# Editing a minibinder against a Nocardia DUF222 protein

A phenylalanine on a loop, with a glutamate two residues away on either side, is the landmark of this binding site. It belongs to our target, a DUF222 domain-containing protein from Nocardia, and the site continues across neighboring helices dotted with aspartates.

Target sequence: MSDLDRIADRFAVGELFPEDLPMAAAEALTHGHDSPALVELACLHRTDTRDAPTLFRIAIAELGLVENSEAAWSAREVDVRRRRVGWAATSLLTDDGVVPEHLSRIASDLDHLALTPAVGSPELADLAADFDGLCWHLDDDSVDQASLRHDTRTKCRMLLAGPLWNRPVAATPAPTRRRWWQALRRSSSAS

Starting minibinder, 65 residues: SLEEVVDEIMKIFSEFSSDEKAFRRLRRLLKDKADFLKKSKGTEEELIEALIKFGKEKMKKILAQ

Here is the predicted structure of the unmutated complex.
Amino acid sequence: MSDLDRIADRFAVGELFPEDLPMAAAEALTHGHDSPALVELACLHRTDTRDAPTLFRIAIAELGLVENSEAAWSAREVDVRRRRVGWAATSLLTDDGVVPEHLSRIASDLDHLALTPAVGSPELADLAADFDGLCWHLDDDSVDQASLRHDTRTKCRMLLAGPLWNRPVAATPAPTRRRWWQALRRSSSAS
Amino acid sequence: SLEEVVDEIMKIFSEFSSDEKAFRRLRRLLKDKADFLKKSKGTEEELIEALIKFGKEKMKKILAQ
């Protein structure tokens, strides 16, 4: 996964500081990425953060990584949060104890997913609330830790069985012909 | 402070909803955002503006559900 893909992921979930974008753009240029908006972003002063997010969205679209649209960035956010939740839930199922950071990750990302129109549902919101409740129990010294671990594992299994995580691998296949990259080459050569 | 902004947003939210699950969801979202923003090199005014913008957006989405 390229450095720009990692940066785009962080941007999509709102975990990137605008003041870090000019340096990130400069680093991308040194690694061979090139676009007019990327150059403009790299030239912004460190204190000139107002335009940085807009330039970043334009640059990423020019580089063909994410379209400059609300729908495209929302889809990227969903994908990032879905993957992080799946990883954290799987980790909780394989760990000896309840790792607070994994539980907090799930609760937070589920809250965001539940508010995303494309994937949100009452069921997802209820799951987010359940994991929030588990986080509160983790801070409660009176709660039996074996029971907390059992409840956490039960909820993680329920989560991973749900539609966002337990989907057929080929549930949404694009035409899988070996020609998709050949079509891209034709588009690139047309200009 | 960012904590004071979170408290103020939650007070406003309570005027529009008595849903305790929604209250906890909004507070978690705001606290997480505030904690993230504390790591920024931005001015306090910039951080407060960002938190208020985030909070208004999330509050609208929660109330629309």

All structures and binding outcomes here are computational estimates, and none has been measured. Each step edits the parent, meaning the best design so far.

## F16L and K60E

What happens with leucine in the binder's first helix and glutamate in its third? F16L and K60E together are predicted to improve binding, and both carry forward. Neither position keeps up a contact with the target before or after, so the interface offers no explanation.

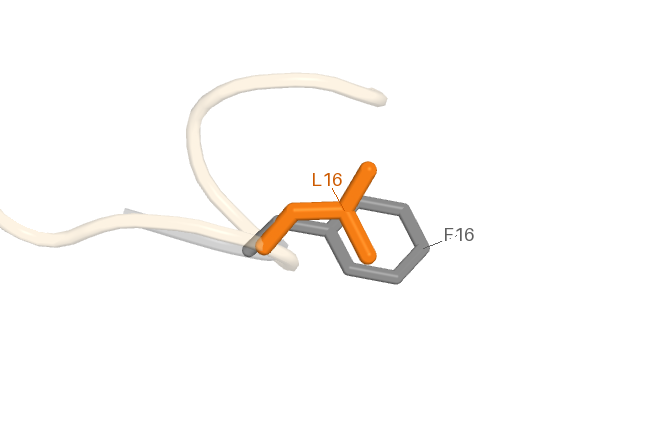
F16L, with no target residue near enough to draw; close-ups show old side chains in gray, new ones in orange and target residues in blue. These views use one predicted model apiece and draw its polar contacts as dashes; the text goes by what most predictions agree on, which may be fewer bonds.

## S40I

How does isoleucine fare in the loop after helix 2? S40I is predicted to impair binding severely, so the parent stays. Its serine rests against target F17 and hydrogen-bonds to target E19, while the variant cannot be placed reliably. Isoleucine is bulkier and has no hydroxyl, and either difference could be responsible.

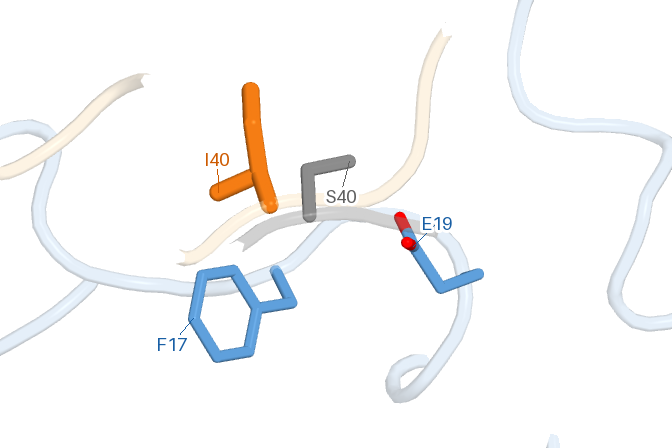
S40I with target F17 and E19.

## G42R and K56E

What about arginine in that loop and glutamate in helix 3? G42R with K56E is predicted to boost binding, giving a new parent. Glycine only grazes target E19, whereas arginine forms a salt bridge with it and lies against target P18 and T49. Position 56 has no lasting target contact either way. The arginine offers a plausible explanation, but neither edit is tested alone.

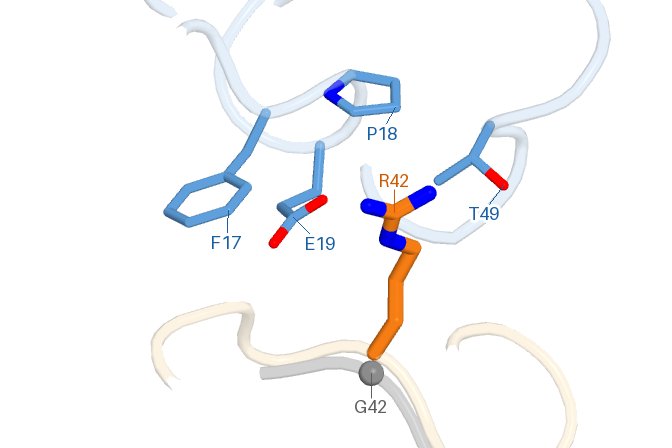
G42R with target F17, P18, E19 and T49.

## L29H and K61F

Do rings suit these positions in helices 2 and 3? The L29H and K61F variant is expected to be a much weaker binder and is dropped. In the parent, L29 sits against target D111 and H112, and K61 against target L115. The variant has no dependable binding mode, and the two effects cannot be separated.

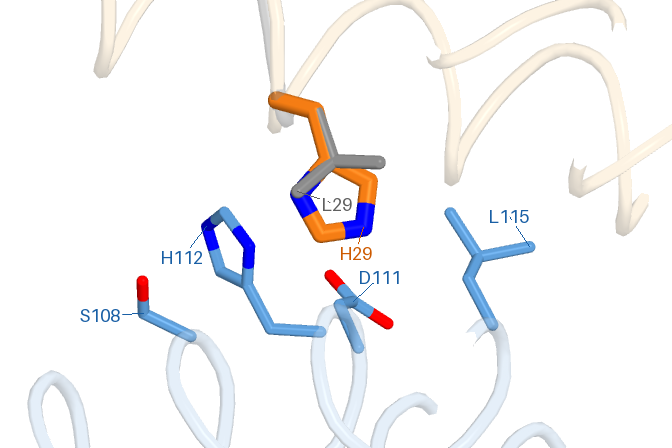
L29H, overlaid on the parent's pose, with target S108, D111, H112 and L115.

## K39W and K41H

What if two lysines where helix 2 meets the loop turn aromatic? K39W and K41H are predicted to diminish binding sharply, and neither is kept. Tryptophan preserves the lysine's contact with target F17. Position 41, however, trades its backbone hydrogen bond to target E19 for contact with target R46, and binder R42 leaves target P18 and T49. This suggests that the loop is less well seated.

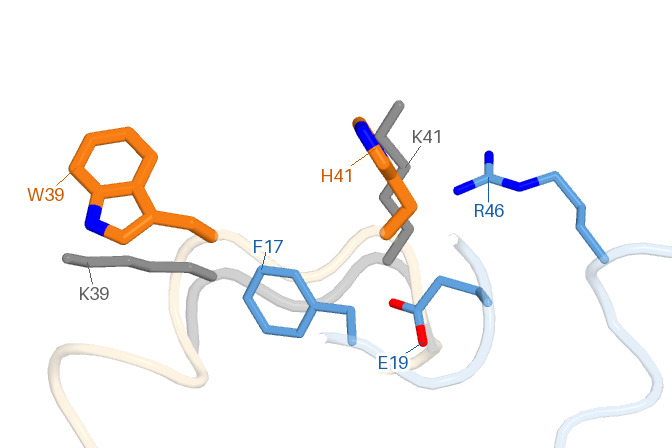
K41H and K39W with target F17, E19 and R46.

## L29E and S40Y

How do an acid in helix 2 and a tyrosine in the loop combine? L29E with S40Y is predicted to impair binding greatly, leaving the parent in place. The variant's position on the target is uncertain. Glutamate may be repelled by target D111, which the leucine touches, and tyrosine may be too large for serine's place beside target F17 and E19.

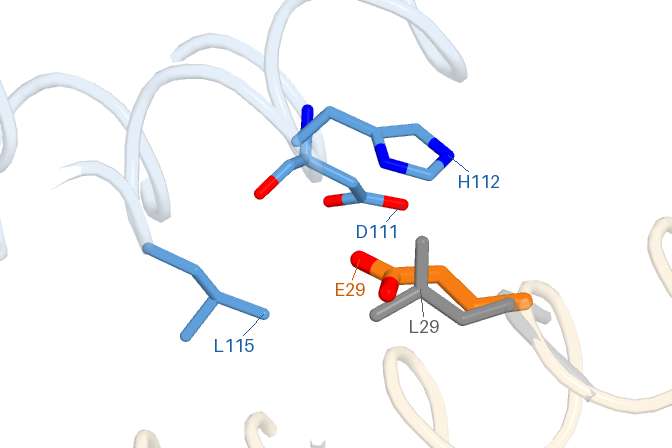
L29E, superimposed on the parent's pose, with target D111, H112 and L115.

## R25K and Q65I

What comes of a different positive residue in helix 2 and a hydrophobic C-terminal residue? With R25K and Q65I, the design is expected to be a weaker binder and is set aside. Lysine keeps the arginine's contact with target D111 and adds a salt bridge. Isoleucine gives up glutamine's hydrogen bond to the target A114 backbone, only brushing that residue and its neighbor L115.

The binder also shifts: its K58 gains a hydrogen bond to target H112, while its R28 leaves target A107. The gains apparently fail to cover the losses.

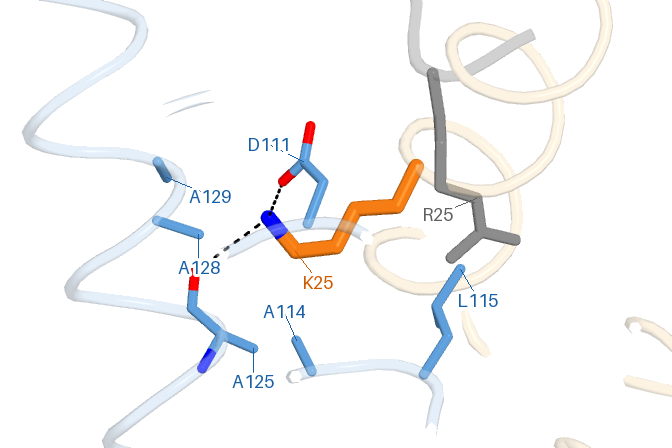
R25K with target D111, A114, L115, A125, A128 and A129.

## I62S

Does a small polar residue suit the end of helix 3? I62S is predicted to improve binding and joins the parent. Isoleucine leans on target L115, which serine hardly reaches. Meanwhile, binder R25 gains contacts with target A114 and L115 and a hydrogen bond to the target A125 backbone. Trimming one side chain may let another settle more closely.

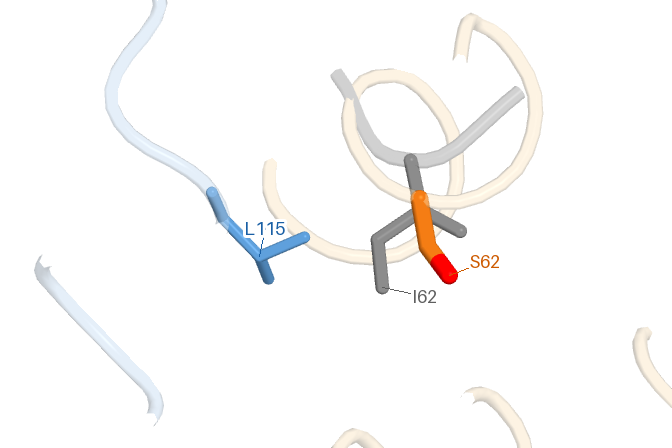
I62S with target L115.

## R25H and R28S

What follows from replacing two arginines in helix 2? R25H and R28S are predicted to diminish binding greatly and are discarded. The parent's R25 and R28 form salt bridges with target D111 and D132, respectively, while the variant yields no trustworthy complex. Losing positive charge opposite these acids is a likely cause.

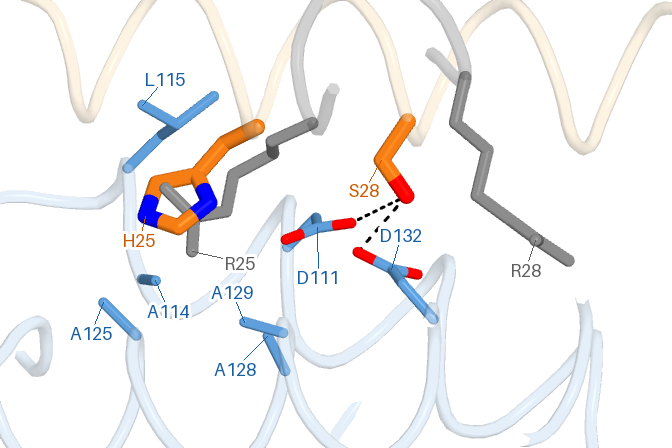
R25H and R28S with target residues including D111, A125 and D132.

## K21L

How about leucine early in helix 2? K21L is predicted to leave binding about the same, and the parent is retained. The lysine's salt bridge to target D126 gives way to glancing contacts with target D126 and A129. That bridge seems to contribute little.

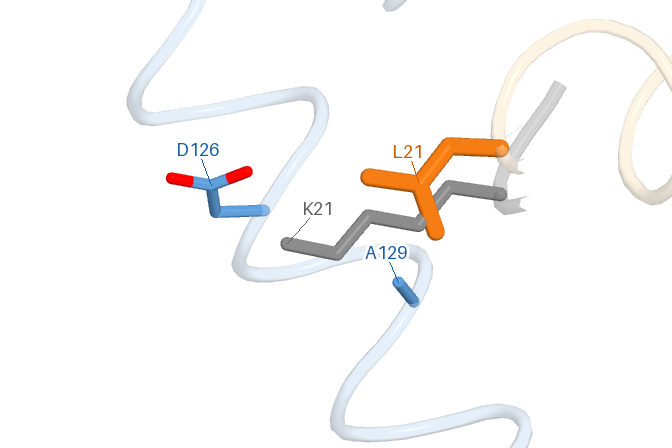
K21L with target D126 and A129.

## F36V and K39V

What do two valines do late in helix 2? F36V with K39V is expected to make a far weaker binder, so neither stays. The parent's F36 lies along target E15, L16 and F17, and its K39 also meets F17. Short, branched valines may fall short of that loop or unsettle the helix, though the variant's placement is too uncertain to tell.

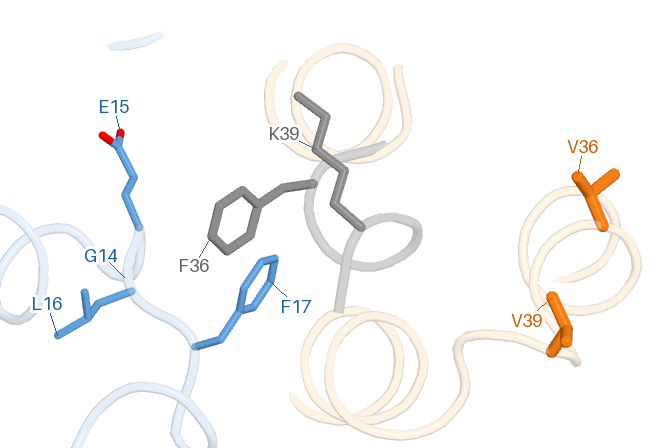
F36V and K39V, overlaid on the parent's pose, with target G14, E15, L16 and F17.

## K39W and S40M

How does tryptophan at the end of helix 2 fare with methionine next door? K39W and S40M are predicted to impair binding severely, and the parent stands. Both original residues touch target F17, and no convincing arrangement emerges for the variant. Methionine cannot reproduce serine's hydrogen bond to target E19, which may account for part of the loss.

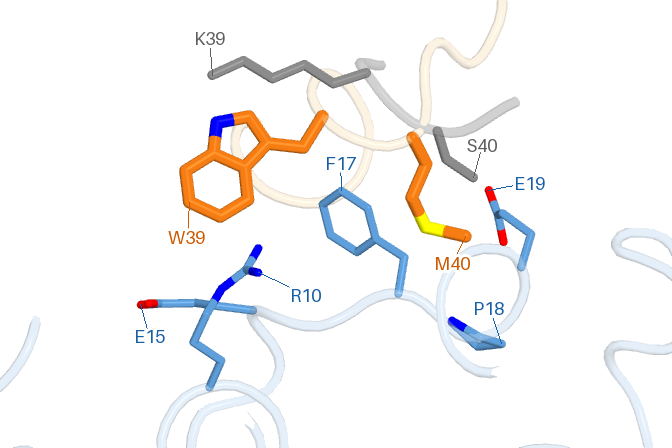
K39W and S40M with target R10, E15, F17, P18 and E19.

## K61W

And tryptophan alone in helix 3? K61W is predicted to diminish binding and is not adopted. Lysine contacts target L115, while tryptophan spreads over target L115, T116 and P117. The wider contact does not explain the decline.

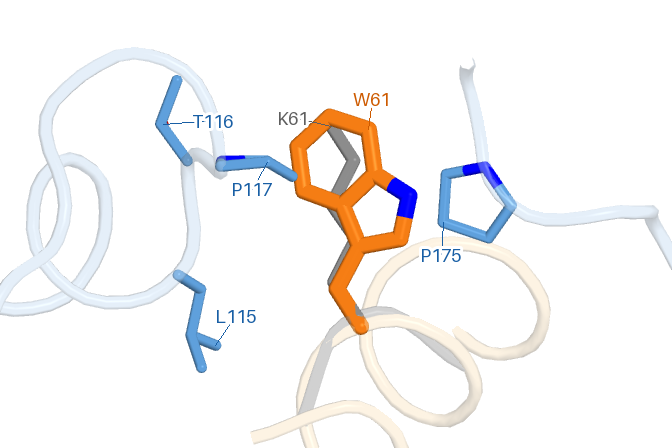
K61W, with the parent overlaid on the new pose, beside target L115, T116, P117 and P175.

## R28L and L37K

What if helix 2 loses one positive charge and gains another? R28L with L37K is predicted to impair binding heavily, so both are dropped. The parent's R28 touches target A107 and pairs with target D132, while its L37 only skims target F17. The variant cannot be positioned with confidence. A lost salt bridge could be responsible, as could lysine disturbing the binder's own fold.

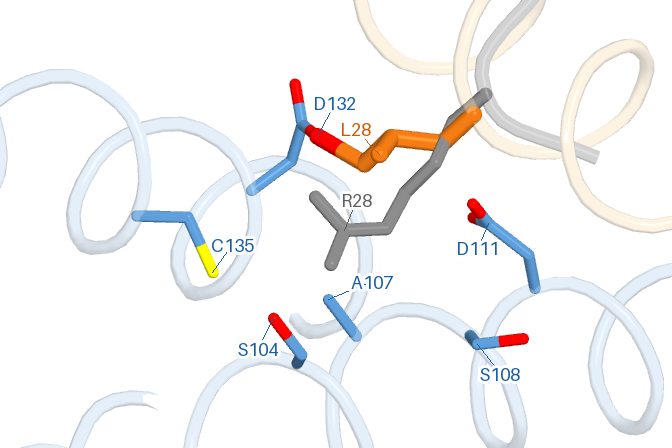
R28L with target S104, A107, S108, D111, D132 and C135.

## S40V and Q65Y

How do valine in the loop and tyrosine at the C-terminus perform? The S40V and Q65Y variant is expected to be a much weaker binder and is not kept. Valine still meets target F17, but the hydrogen bonds to target E19 from both binder S40 and the K41 backbone disappear. Tyrosine loses glutamine's bond to the target A114 backbone and merely grazes target L115 and P117.

Elsewhere, binder R25 leaves target A114, binder R28 adds close contact with target D132, and binder R42 swaps packing against target T49 for a hydrogen bond. The losses around target E19 fit the other results at position 40, although Q65Y may share the blame.

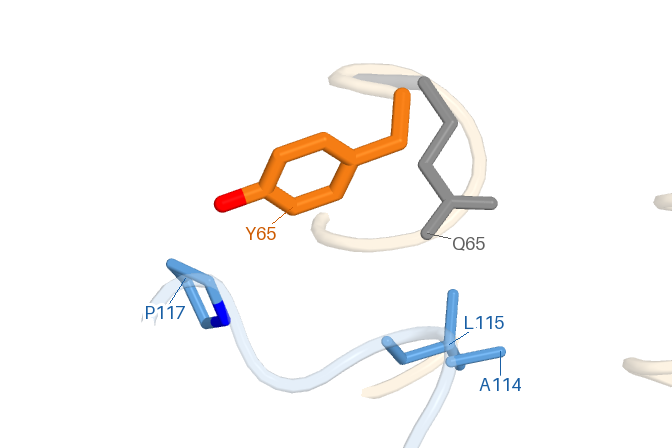
Q65Y with target A114, L115 and P117.

## F16L, G42R, K56E, K60E and I62S together

The best design is the parent formed at the I62S step. It is expected to be a far stronger binder than the start, and its interface is predicted with confidence.

Final sequence: SLEEVVDEIMKIFSELSSDEKAFRRLRRLLKDKADFLKKSKRTEEELIEALIKFGEEKMEKSLAQ

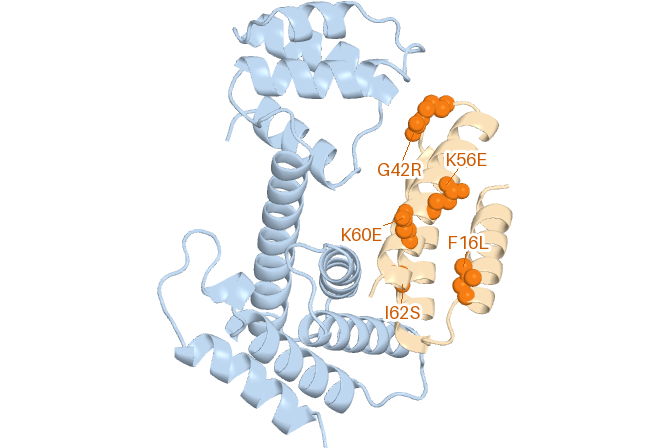
The final complex, with the target in pale blue, the binder in pale orange and side chains that differ from the start as orange spheres.

## What this target wants

Around target F17 and E19, the predictions favor a binder with aromatic F36, long-chained K39, small, hydrogen-bonding S40 and positive R42, with the K41 backbone bonded to that glutamate. The evidence is clearest for S40, the only one of these edited alone.

Across the target's helices, they favor binder arginines at 25 and 28 facing target D111 and D132, and leucine at 29 beside target H112. Near target A114 and L115, they favor binder lysine at 61, small serine at 62 and hydrogen-bonding glutamine at 65. Support for positions 25, 28, 29 and 65 comes only from paired edits, and the charge at binder position 21 appears dispensable.

The predictions argue against bulky or hydrophobic residues at binder position 40, aromatic rings at 61, and stripping away the arginines at 25 and 28.